# Editing a minibinder against a PHP domain-containing protein

The target was a PHP domain-containing protein from Bacillales.

Target sequence: MNIDFHTHIKLSKKSSFSPKYCQEMVTEAKAVGLDAFALTEHFNTSNFLEVYDYLDSQFPYQEDYYSVEGLKIFPGMEVDVKEIGHILIISRRESILEMFHHLKPHLEENNFIPFSDLMNLTESFDVIKIGGHPFRPGTPLTQHEPEQLKRLDALDLNGKDLHSLGIEVNQEKCTASQRN

Starting binder sequence: SLIEEYRELMEKFKRRGGMTEEEAEELKDLTAMMFLSILLNRNSPESKEFAEAIHEGNQAILEHELENQ

All structures and binding outcomes here were computed, not measured.

## Arg42Gln

As a variant of the starting design, Arg42Gln was predicted to be a far weaker binder. The binder's loop residue Arg42 had formed salt bridges with target Asp64 and Asp126 and hydrogen-bonded to the Asp126 backbone, despite the target's nearby Arg92. With neutral glutamine, the binder could not be placed reliably, suggesting that the charge pairing helped anchor it.

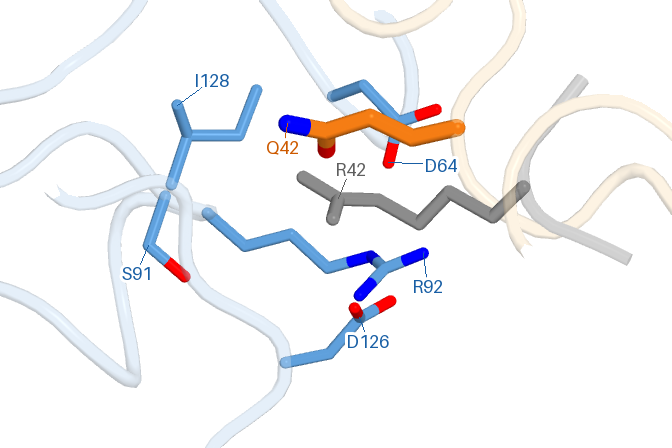
Arg42Gln near target Asp64, Arg92 and Asp126, with the old side chain gray, the new one orange and target residues blue. Only one of the repeated predictions is pictured each time, with dashes for its possible hydrogen bonds; only those that persist from model to model count as bonds in the text.

## Lys28Gln

Lys28Gln, applied to the starting design, yielded a far tighter predicted binder. On helix 2, lysine had only grazed target Leu157 and Asn158. Glutamine rested against Asn158 and hydrogen-bonded to the backbone of Leu157 and Gly159, so its amide probably suited this exposed backbone better. The binder also shifted, bringing its Ile61 against target Leu162. This candidate became the running best.

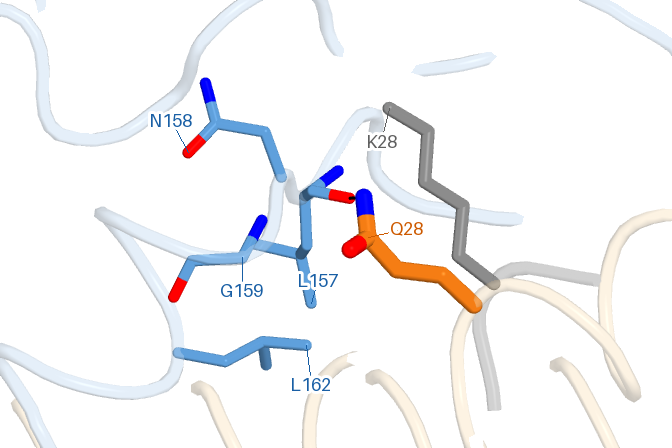
Lys28Gln beside target Leu157, Asn158 and Gly159.

## Arg16Asp

Under Arg16Asp, predicted affinity went down sharply. Arg16, on helix 1, had no lasting target contact, and aspartate only brushed target Asn170. Elsewhere, binder Gln59 lost its hydrogen bond to the backbone of target Leu149, but the contacts did not clearly explain so large a drop.

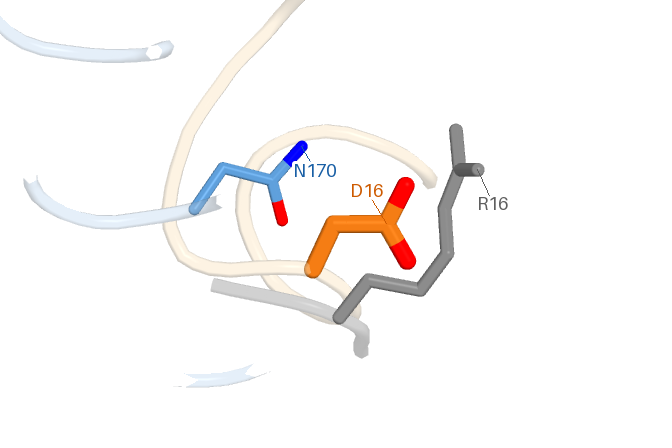
Arg16Asp with target Asn170.

## Leu36Ile/Leu40Thr/Leu62Ile

As a variant of the running best, Leu36Ile/Leu40Thr/Leu62Ile was a weaker binder in the predictions. Among their target partners, position 36 traded Met1 for Phe5, position 40 traded Lys72 for Asp64, and position 62 traded Leu155 for Lys150. The binder moved, and its Gln28 and His55 lost hydrogen bonds to the target backbone. Side chains that branch close to the backbone may have fitted less well than leucine, though no edit was tested alone.

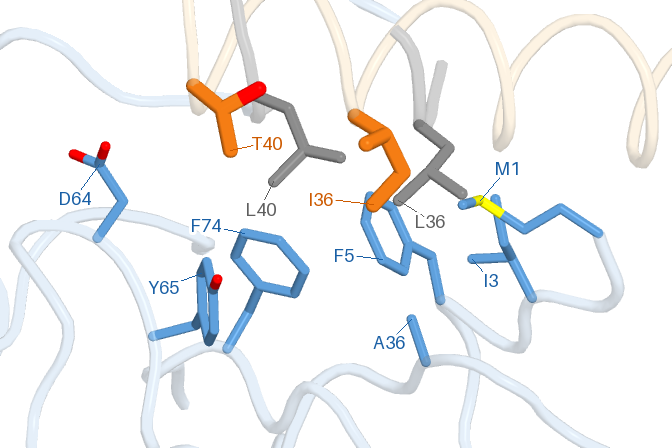
Leu36Ile/Leu40Thr among target Ile3, Phe5, Tyr65 and Phe74.

## Gln28Glu/Gln59Met

Applying Gln28Glu/Gln59Met yielded a tighter modelled binder. Glu28 stayed against target Asn158 and kept the hydrogen bond to Gly159, though not to Leu157. On helix 3, Met59 gave up glutamine's bond to the backbone of target Leu149, kept contact with Lys150 and reached Leu155. A flexible nonpolar chain plausibly suited that patch, but either edit could have driven the gain. Both were carried forward.

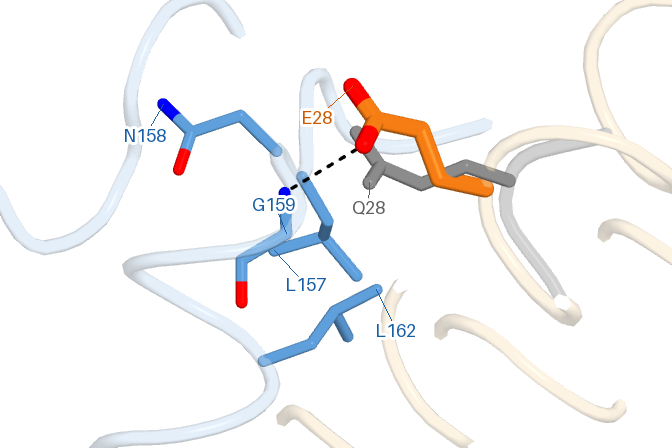
Gln28Glu beside target Leu157, Asn158 and Gly159.

## Lys12Ala/Met19Phe/Glu65Tyr

Under Lys12Ala/Met19Phe/Glu65Tyr, computed affinity went up. Position 12 made no consistent contact before or after. Phe19 settled onto target Leu162, which methionine had only skimmed, while binder Tyr65 kept glutamate's partners, target Phe135 and Leu165. Aromatic rings may have covered these hydrophobic residues better, although the contributions could not be separated. All three edits joined the running best.

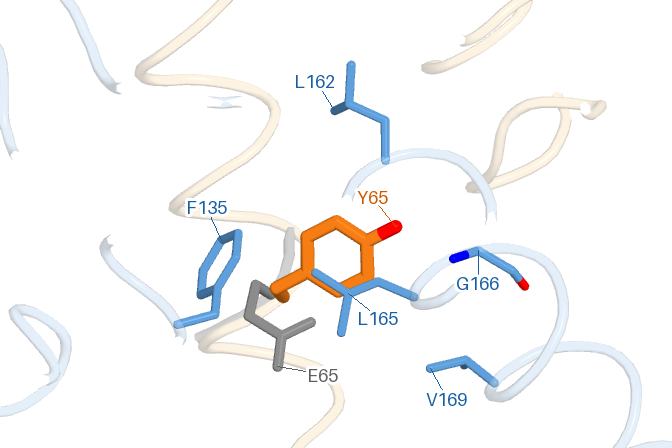
Glu65Tyr near target Phe135, Leu162 and Leu165.

## Gln69Asn

The Gln69Asn variant was predicted to bind about as effectively as the running best. Shortening the binder's last residue removed a faint contact with target Thr142, which apparently mattered little. The edit was not kept.

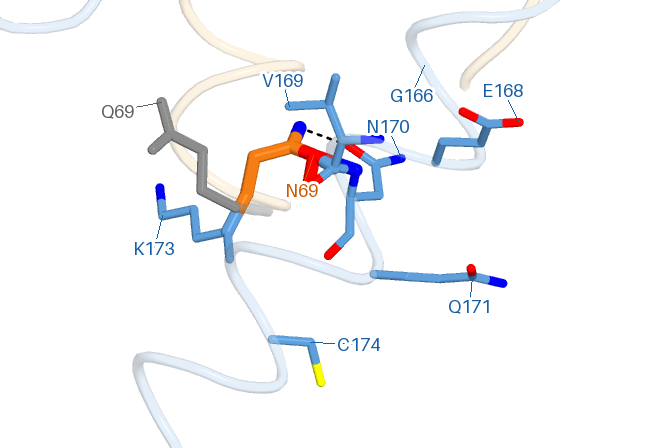
Gln69Asn with target Glu168, Val169 and Asn170.

## Gly17Met/Ala24Asn/Arg42Ala

Gly17Met/Ala24Asn/Arg42Ala yielded a far looser predicted binder, with no dependable position on the target. Gly17 had made no steady contact, but Ala24 had nestled against target Gly159, Leu162 and His163, and Arg42 had paired with target Asp126. Losing the arginine could have been enough, given Arg42Gln, though crowding at 24 may have contributed.

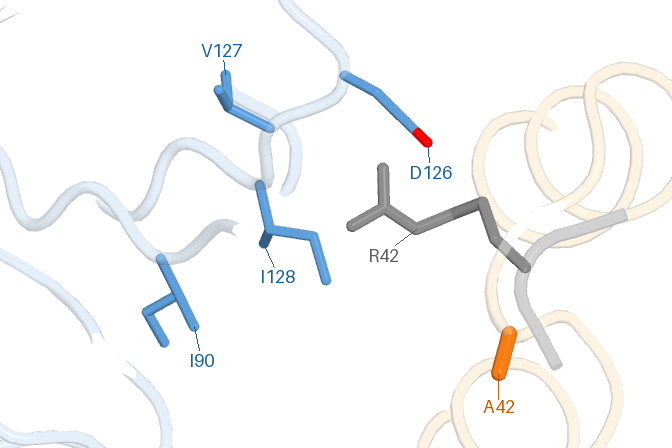
Arg42Ala, laid onto the earlier design's pose, near target Ile90, Asp126 and Ile128.

## Met33Trp/Met59Leu

With Met33Trp/Met59Leu, modelled affinity fell steeply. Position 33 remained marginal despite its new bulk, grazing target Ile3 instead of Met1. Leu59 kept target Lys150 but lost Leu149, and binder Arg42 switched its salt bridge from target Asp126 to Asp64. Either loss might have mattered, and neither edit could be singled out.

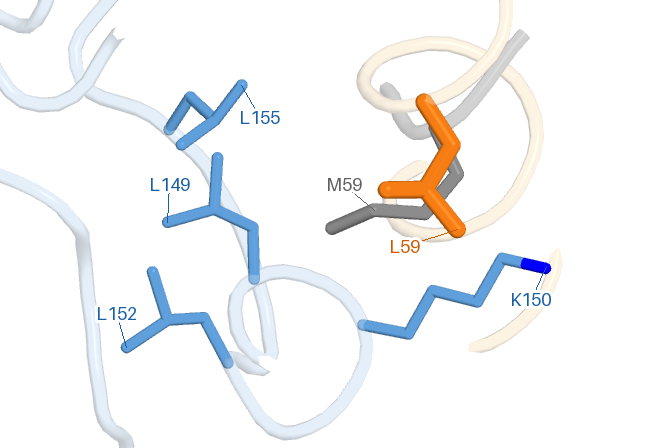
Met59Leu beside target Leu149, Lys150 and Leu155.

## Phe35Leu

As a variant of the running best, Phe35Leu was expected to bind about equally well. On helix 2, phenylalanine had touched target Phe5, Ile128 and Ala154, whereas leucine reached only Phe5. Binder Ile38 and Ile54 picked up the other two, perhaps compensating for the smaller side chain. The running best retained Phe35.

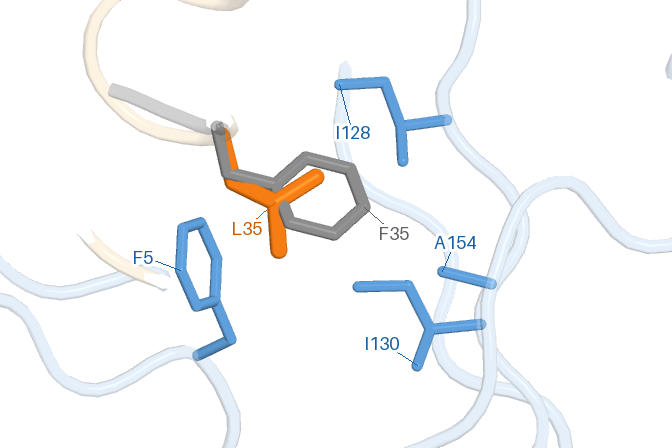
Phe35Leu among target Phe5, Ile128, Ile130 and Ala154.

## Glu21Asn/Glu28Met/Arg42Val

Glu21Asn/Glu28Met/Arg42Val, applied to the running best, gave much looser predicted binding. Asn21, like the glutamate before it, hydrogen-bonded with target His163. Met28 lay against target Asn158, Gly159 and Leu162 without glutamate's hydrogen bond, and Val42 scarcely reached target Asp126. Replacing two polar anchors with nonpolar side chains was a likely cause.

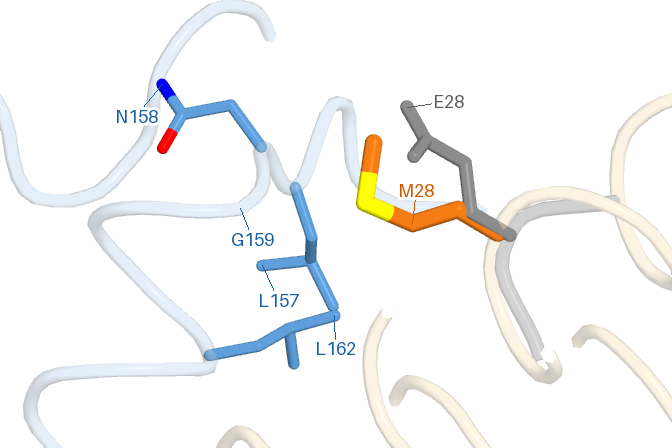
Glu28Met beside target Asn158, Gly159 and Leu162.

## Arg16His

Under Arg16His, predicted affinity held steady, and the running best was unchanged. Neither residue engaged the target consistently. Arginine thus seemed dispensable here, and the earlier drop may have reflected something particular to aspartate, such as its negative charge or poor fit in helices.

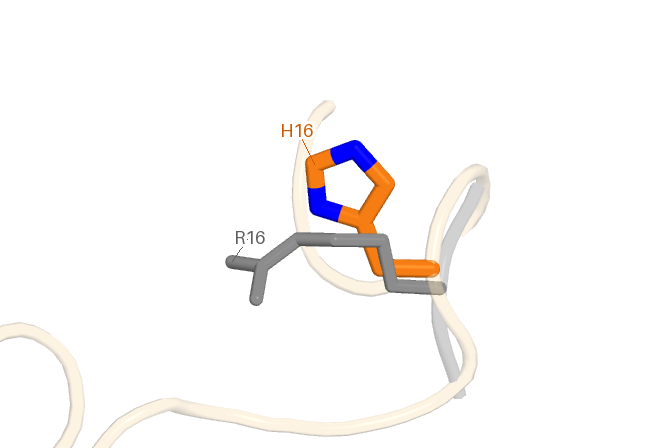
Arg16His, with no target residue close enough to be drawn.

## Ala24Tyr/Leu27Ile/Leu66Tyr

The Ala24Tyr/Leu27Ile/Leu66Tyr candidate was a far weaker binder as modelled. Tyr24 lost alanine's contact with target His163, and Ile27 lost leucine's with target Leu162. Binder Phe19 and Glu21 also came away from that target helix, perhaps pushed off by the large ring at 24. Where Leu66 had leaned on target Thr142, tyrosine hydrogen-bonded to the backbone of Thr142 and His144, evidently without making up the difference.

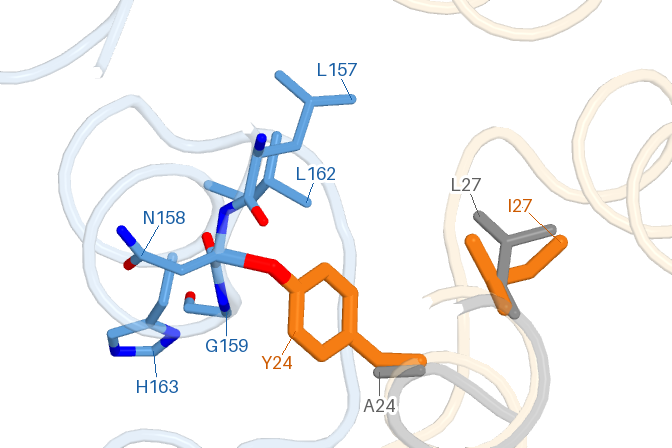
Ala24Tyr/Leu27Ile facing target Gly159, Leu162 and His163.

## Phe35Asn

Phe35Asn yielded a much looser binder in the predictions. Asparagine still met target Phe5 and Ile128 but lost Ala154, and binder Ala24 and Glu28 lost contacts too. Since leucine had been tolerated with less contact, the likely problem was burying a polar amide in a hydrophobic patch.

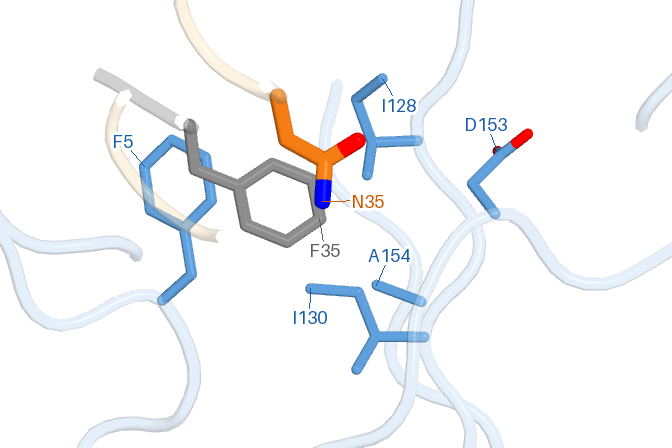
Phe35Asn among target Phe5, Ile128, Ile130 and Ala154.

## Glu28Tyr/Leu39His/Met59Ile

Under Glu28Tyr/Leu39His/Met59Ile, computed affinity dropped a long way. Tyr28 hydrogen-bonded to target Asp4 instead of Gly159. His39 bonded to the backbone of target Asp64 and kept Phe74, but lost leucine's contacts with Ile90 and Ile128. Ile59 no longer reached target Leu149. The new polar contacts seemed a poor exchange for the lost hydrophobic ones.

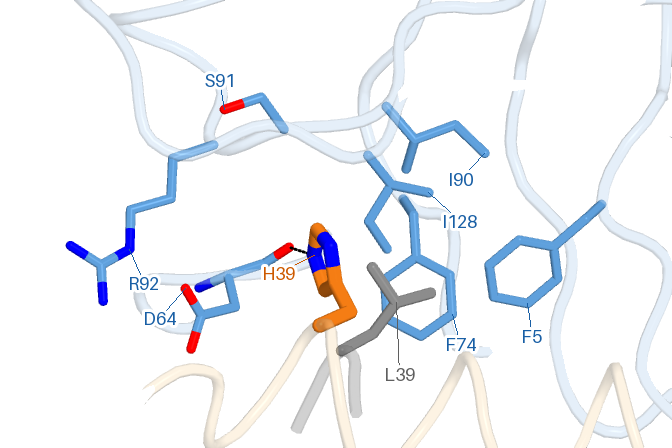
Leu39His near target Asp64, Phe74, Ile90 and Ile128.

## Leu39Trp/Arg42Lys/Met59Trp

As a variant of the running best, Leu39Trp/Arg42Lys/Met59Trp was predicted to bind far more weakly. Trp39 spread toward target Asp64 and Asp126 while losing Ile90. Lys42 paired with target Asp64 instead of Asp126 and sat near the target's like-charged Arg92, and Trp59 lost target Leu149. Broader contact and a preserved positive charge were not enough in this combination.

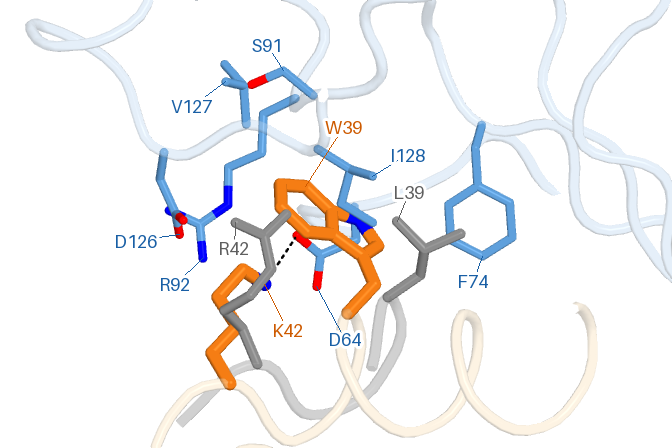
Leu39Trp/Arg42Lys near target Asp64, Phe74, Arg92 and Asp126.

## Asn58Met/Leu62Trp

Asn58Met/Leu62Trp, applied to helix 3, yielded a far looser modelled binder. Met58 lay along target residues Leu152 to Leu155 but lacked asparagine's hydrogen bond to the Leu155 backbone. Trp62 kept target Leu149 but left Leu155 for Phe135, Leu141 and Thr142. Binder Met59, Ile61 and Leu66 lost contacts, suggesting that the added bulk disturbed the helix's fit.

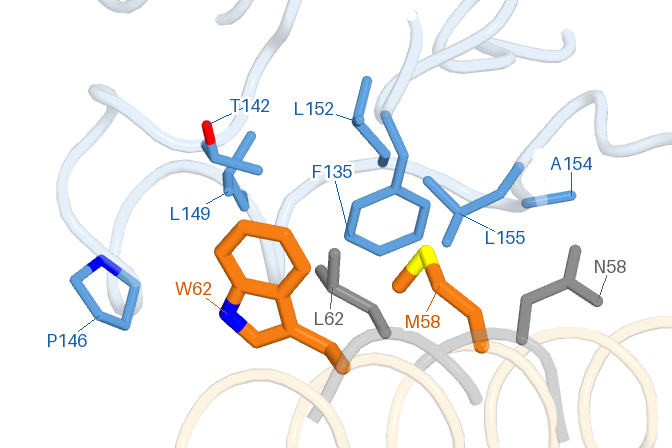
Asn58Met/Leu62Trp among target Phe135, Thr142, Leu149 and Leu155.

## Ile54Arg/Tyr65Met

Under Ile54Arg/Tyr65Met, predicted affinity went down greatly, and no trustworthy bound arrangement emerged. Binder Ile54 had lightly touched target Asp153 and Ala154, while binder Tyr65 had covered target Phe135 and Leu165. Without reliable new contacts, it was unclear whether the added charge or the missing ring was responsible.

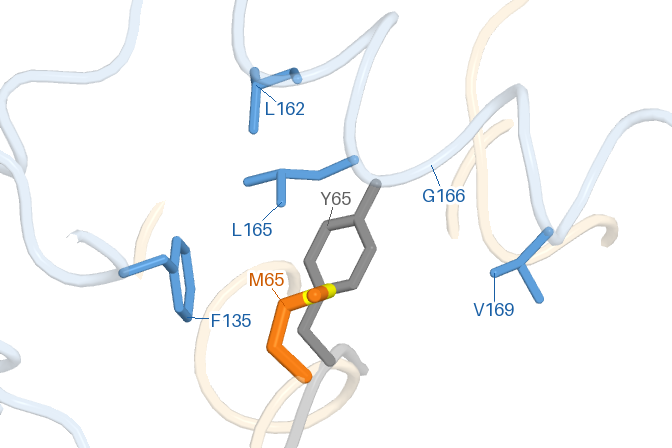
Tyr65Met near target Phe135, Leu162 and Leu165.

## The final design

The best design overall came from the Lys12Ala/Met19Phe/Glu65Tyr candidate and differed from the start by Lys12Ala/Met19Phe/Lys28Glu/Gln59Met/Glu65Tyr. It was predicted to bind far better than the starting design, through a confidently modelled interface.

Final binder sequence: SLIEEYRELMEAFKRRGGFTEEEAEELEDLTAMMFLSILLNRNSPESKEFAEAIHEGNMAILEHYLENQ

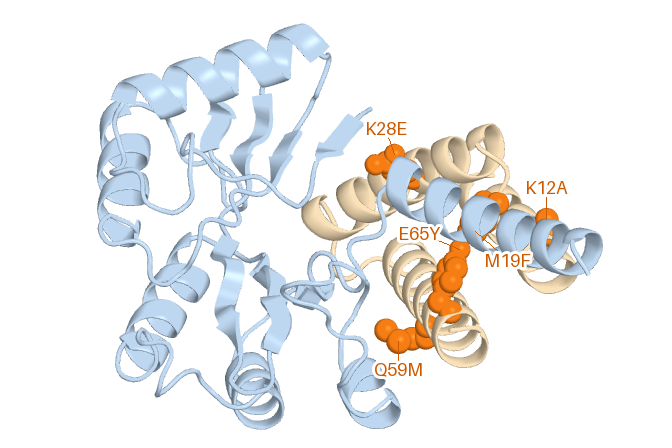
The whole final complex, with the target pale blue, the binder pale orange and side chains that differ from the start as orange spheres.

## What this target wants from a binder

The predictions favored a hydrophobic face on helix 2, with binder Phe35, Leu36, Leu39 and Leu40 covering the area around target Ile3, Phe5, Phe74 and Ile128. Leucine served about as well at 35. On helix 3, they favored Met59 and Leu62 against target Leu149, and Tyr65 against target Phe135 and Leu165. Binder Phe19, Leu27 and a small Ala24 gathered around target Leu162.

Around this core, the favored designs had polar anchors: Arg42 paired with target Asp126, glutamine or glutamate at 28 bonded to the backbone of target Gly159, and binder His55 and Asn58 bonded to nearby target backbone.

Single edits argued most clearly against glutamine at 42, lysine at 28, asparagine at 35 and aspartate at 16. Combined edits suggested, less conclusively, avoiding large aromatic residues at 24, 39, 59 and 62, and swaps of interface leucines for isoleucine or threonine.